Designing a minibinder against a DUF2505 domain-containing protein

The binder covers a surface of helices, strands and loops on this Actinomycetaceae protein, where nonpolar patches lie alongside lysines and arginines. All structures and binding changes here are computed predictions, not measurements.

Target: MKITSTLTFDATPDQVIAALLSPELAAKRAALAKVDDYTHEVDGSTAVTTVTVPADRLPSKARKFARNGAKATITTKAAGETVTYTVDPHGVPVDVSARLTLEGAGETTTATLEADLNVKIPLIGGTVEKKAAGRVDRLLAKDASLVNAVVAGE

Starting binder, 93 residues: NDEEEEVEKDVREILKAILKKAFKAKRAGASDKELADAERLASFVIIAAGEENLPPSLISMTRYSFDALENGTKKEVKEAEKRMERFFDALDN

The binder's first helix runs along the target's K131, R135 and R138, while its second meets nonpolar target residues, including F65, V92 and I121. Each design is made from, and compared with, the reference: the best design so far, initially the starting binder.

1. Q: R40, in the binder's second helix, grazes the target's F65, G91 and V92. What does R40K do?

A: It gives an equally good predicted binder, and the reference stays. Lysine rests against target F65, while binder N53 loses its hydrogen bond to target K34. Either long, positive side chain seems to serve.

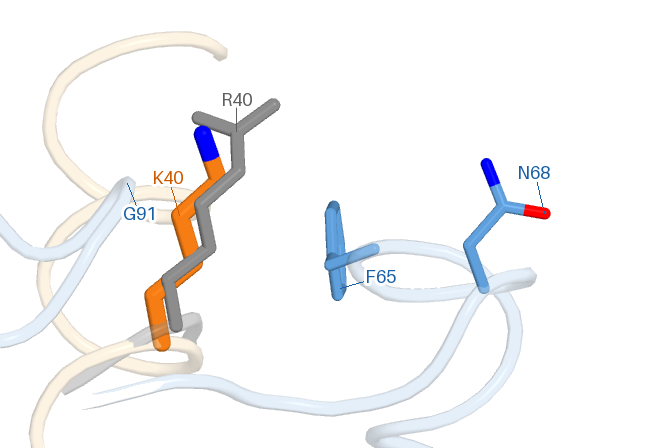
R40K near the target's F65, N68 and G91, with the old side chain gray, the new one orange and target residues blue. These views use one predicted model apiece and draw its polar contacts as dashes; a bond that most other predictions lack is treated as absent in the text.

2. Q: First-helix D10 forms salt bridges with the target's R135 and R138, and loop residue E51 brushes its R57 and P59. How do D10N and E51L fare together?

A: The design is a poorer predicted binder and is dropped. It has no reliable pose from which to read contacts. Neutral asparagine cannot form aspartate's salt bridges, a plausible cause, but E51L may also contribute.

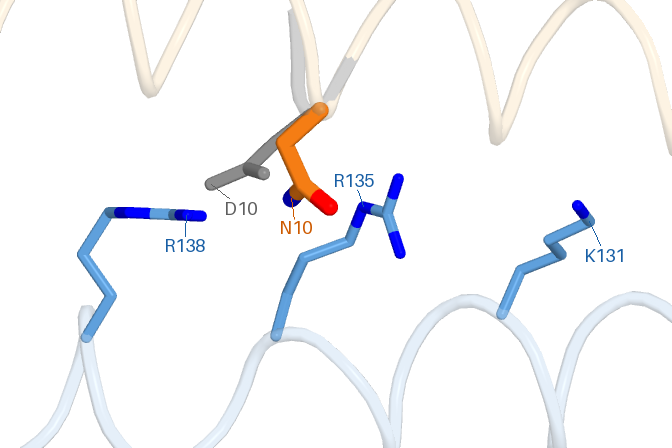
D10N, laid onto the earlier design's pose, with the target's K131, R135 and R138.

3. Q: E4, early in the first helix, hardly reaches the target's K34. What follows from reversing its charge with E4R?

A: The design is a comparable predicted binder, so the reference stands. Arginine finds no lasting target contact, suggesting that this position is peripheral.

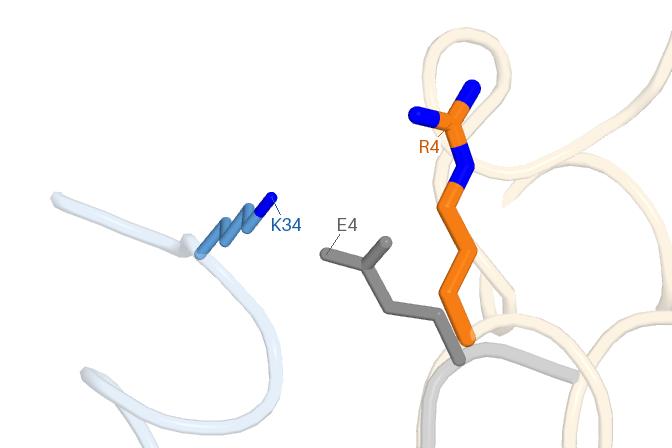
E4R beside the target's K34.

4. Q: The binder's loop residue E52 skims the target's K34 and R57. What is the effect of E52D?

A: Predicted binding is essentially unchanged, as is the reference. The shorter aspartate has no consistent target contact, and the faint original ones probably added little.

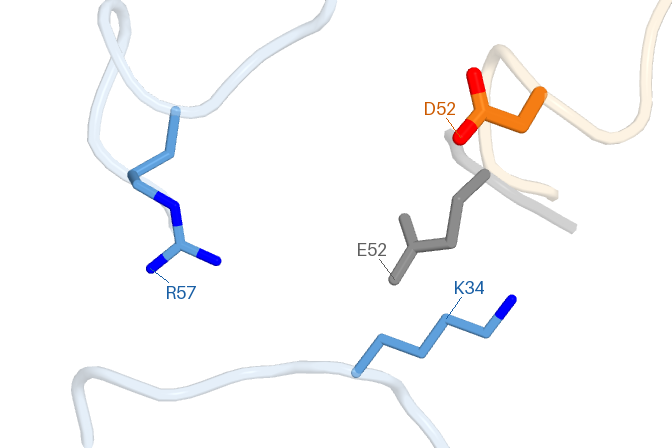
E52D with the target's K34 and R57.

5. Q: E70, in the binder's third helix, forms a salt bridge with the target's K64. What happens with E70L?

A: The design is a much better predicted binder and becomes the reference. Leucine makes no stable target contact, but in the first helix V7 now meets target R135 and I14 meets target A132. The benefit may be indirect, through how the binder's helices settle; local contacts do not explain it.

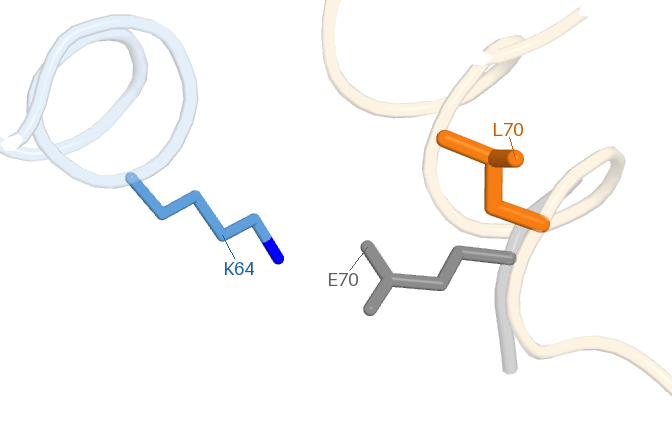
E70L and the target's K64.

6. Q: Second-helix E34 lightly touches the target's I121, P122 and L123, and loop residue E51 its R57 and P59. What do E34T and E51P do together?

A: They make a better predicted binder, and both pass into the reference. T34 stays marginal, whereas P51 nestles against the target's L58, P59 and A62. Elsewhere, contacts shift: binder L41 gains target V92, for example, while V7 and I14 lose their recent gains. A rigid, nonpolar proline plausibly suits this patch, although neither mutation is tested alone.

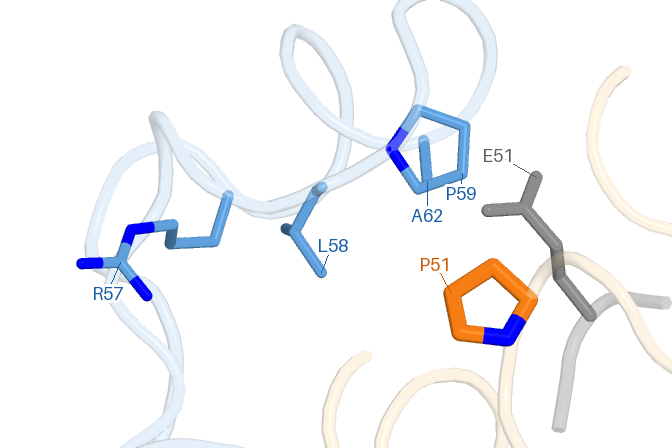
E51P with the target's R57, L58, P59 and A62.

7. Q: Third-helix R63 lies against the target's F65. How does R63I compare?

A: It is neither a better nor a poorer predicted binder and is not kept. Isoleucine retains target F65 and adds K61, but binder L41 loses target V92 and binder I47 loses target G69. These changes may cancel out.

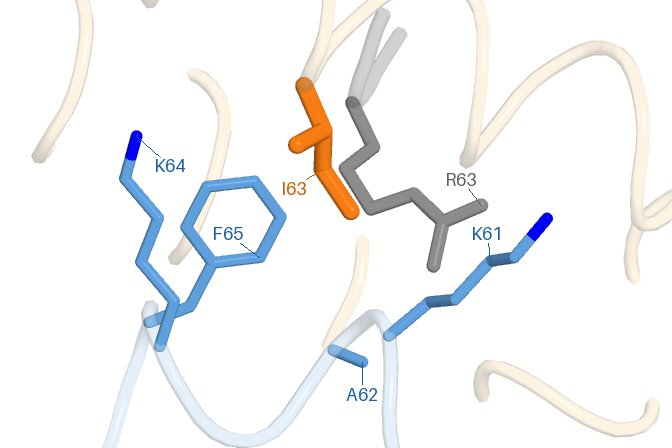
R63I among the target's K61, A62, K64 and F65.

8. Q: K21, in the first helix, rests on the target's I124 and T127. What comes of K21Y?

A: The result is a much poorer predicted binder, and the reference holds. Tyrosine keeps target I124 but trades T127 for I121, while the binder's E13, A17 and A25 each lose a contact. The stiff ring may displace the helix where a flexible chain fits.

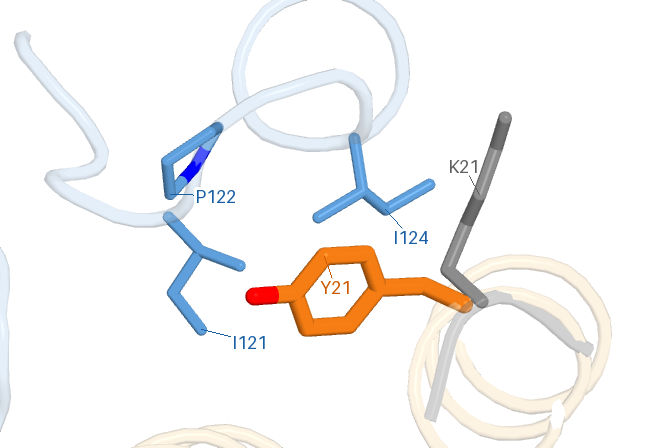
K21Y with the target's I121, P122 and I124, the old binder laid onto the new pose.

9. Q: In the same helix, E6 forms a salt bridge with the target's R138, and A25 sits against its L123 and I124. What do E6Q and A25Y bring?

A: This design is a far poorer predicted binder and is discarded. Q6 still touches target R138 but without the salt bridge, and Y25 retains only target L123. Lost charge pairing, excess bulk or both could be responsible.

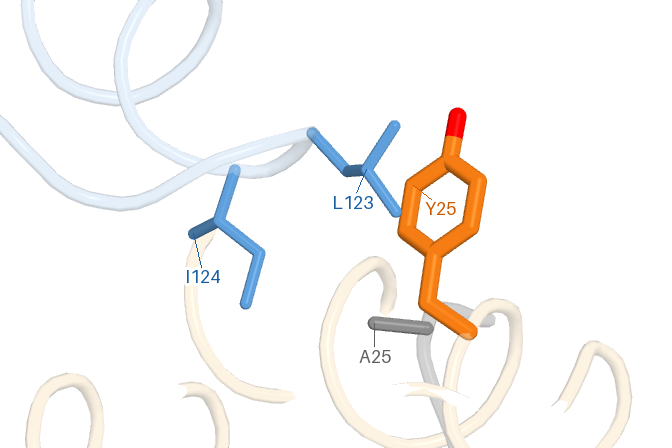
A25Y beside the target's L123 and I124.

10. Q: Second-helix E39 leans on the target's F65. What does E39D change?

A: It yields a poorer predicted binder, leaving the reference in place. Aspartate has no persistent target contact, and binder T62 also loses target F65. Since the charge is the same, the missing methylene probably matters for reaching the ring.

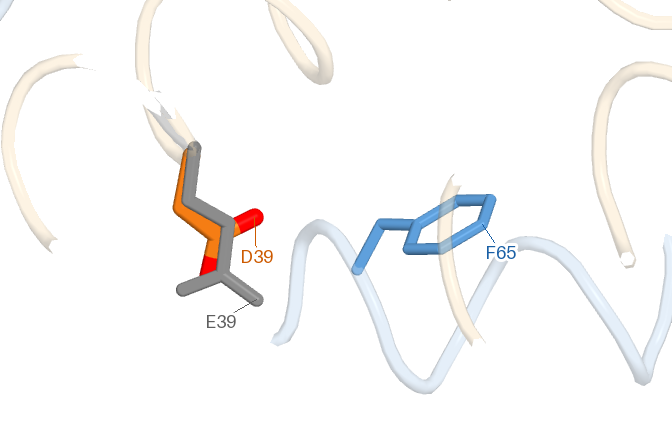
E39D next to the target's F65.

11. Q: I59, in the third helix, contacts the target's A62. How does I59T turn out?

A: The design is a poorer predicted binder and is set aside. Threonine fails to hold a target contact, and second-helix L41, F44 and I47 each lose one. A smaller, more polar side chain likely covers the target's alanine less well.

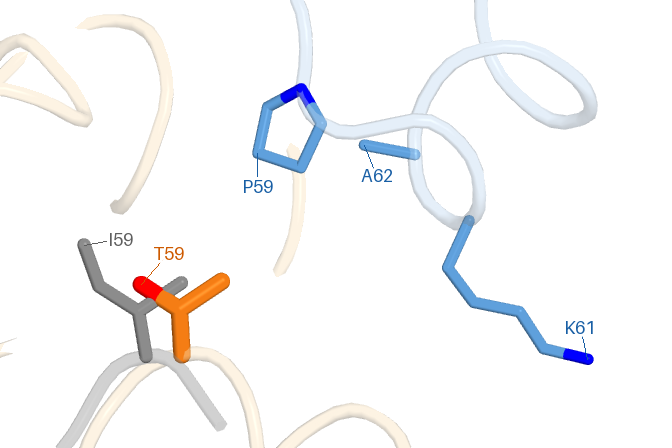
I59T with the target's P59, K61 and A62.

12. Q: In the second helix, D37 touches the target's P93 and I121, and L41 its V92, I121 and V128. What results from D37F with L41F?

A: The pair makes a much poorer predicted binder, and neither is kept. F37 has the same partners as aspartate, while F41 loses target V92 and reaches V94 and V119. Two rings may crowd this region despite its nonpolar character, though their effects cannot be separated.

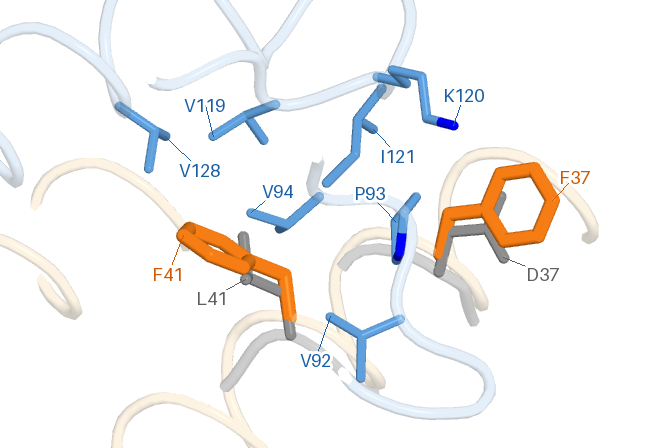
L41F and D37F among the target's V92, P93, V94, V119, K120, I121 and V128.

13. Q: The reference still has E39 against the target's F65. What does E39A do?

A: It gives a poorer predicted binder and is not adopted. Alanine loses the ring, and binder I47 and P51 shed contacts too. As with aspartate, insufficient reach is the likely reason.

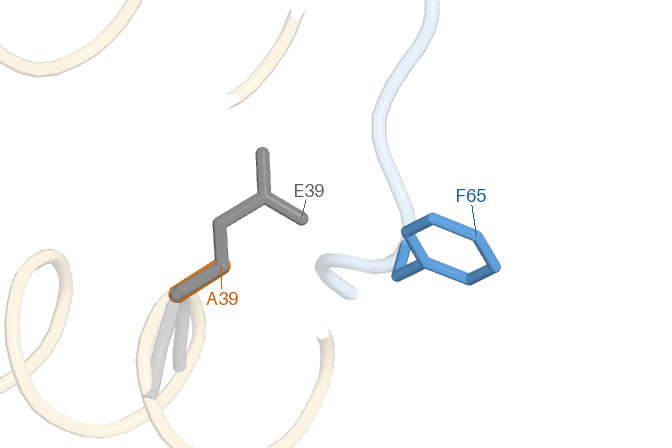
E39A and the target's F65.

14. Q: Binder K21 contacts the target's I124 and T127, and binder E39 its F65. How do K21M and E39I fare in combination?

A: The design is a poorer predicted binder, so the reference remains. Methionine preserves both of lysine's contacts, but I39 only grazes target F65, whose backbone gains a hydrogen bond from binder S43. Branched isoleucine may lack glutamate's reach, consistent with the other mutations there, though losing lysine's charge could also count.

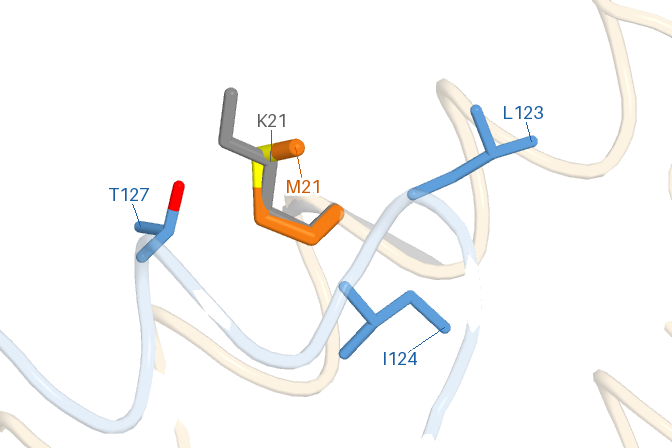
K21M with the target's L123, I124 and T127.

15. Q: S43, in the second helix, also lies against the target's F65. What is the outcome of S43K?

A: The design is a better predicted binder and becomes the reference. Lysine hydrogen-bonds to the backbone of target F65 and lies across both F65 and A66. Binder V7 and I14 regain contacts, while E3 loses its salt bridge to target K142. Lysine probably helps by combining a long nonpolar stem with a hydrogen-bonding tip.

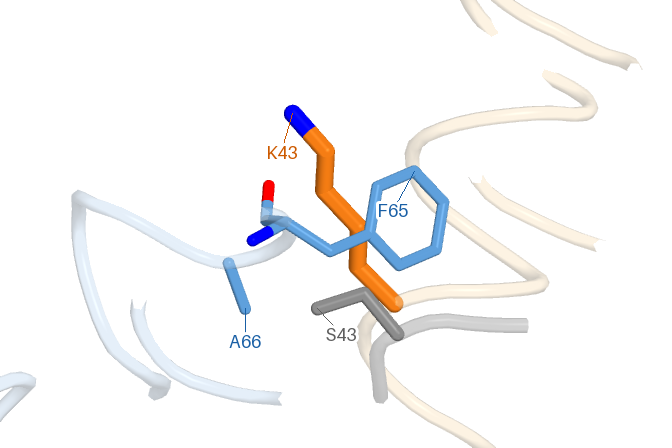
S43K against the target's F65 and A66.

This last design is the best overall. Carrying E34T, S43K, E51P and E70L, it is a much better predicted binder than the start, with a confidently modelled interface.

Final binder: NDEEEEVEKDVREILKAILKKAFKAKRAGASDKTLADAERLAKFVIIAAGPENLPPSLISMTRYSFDALLNGTKKEVKEAEKRMERFFDALDN

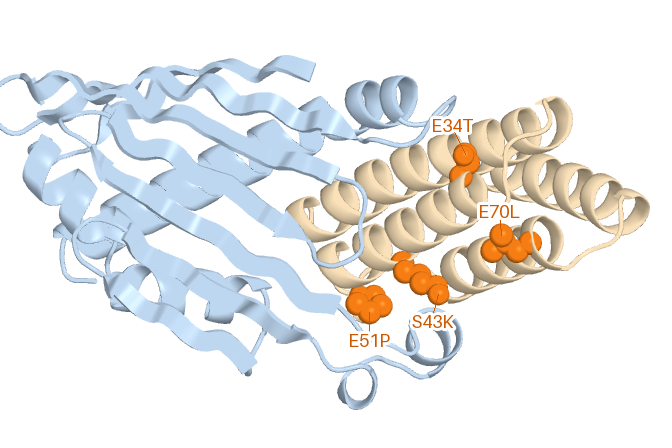
The final complex, with the target pale blue, the binder pale orange and side chains that differ from the start as orange spheres.

The predictions favor acidic side chains at binder positions 6 and 10, facing the target's R135 and R138, although both are only changed alongside other mutations. Around target F65, they favor side chains with reach: glutamate at binder position 39 and lysine at 43. Nonpolar binder residues carry much of the rest, with L41 and F44 near target V92, I47 against target V53 and L58, and P51 and I59 on target A62. Leucine is preferred to glutamate at binder position 70, even at the cost of a salt bridge.

The predictions disfavor shortening binder E39 or replacing I59 with threonine. They also argue against aromatic rings near the target's I121 to I124 loop: tyrosine at binder position 21 is costly by itself, and rings at 25, 37 and 41 appear only in much poorer predicted binders, each with another mutation.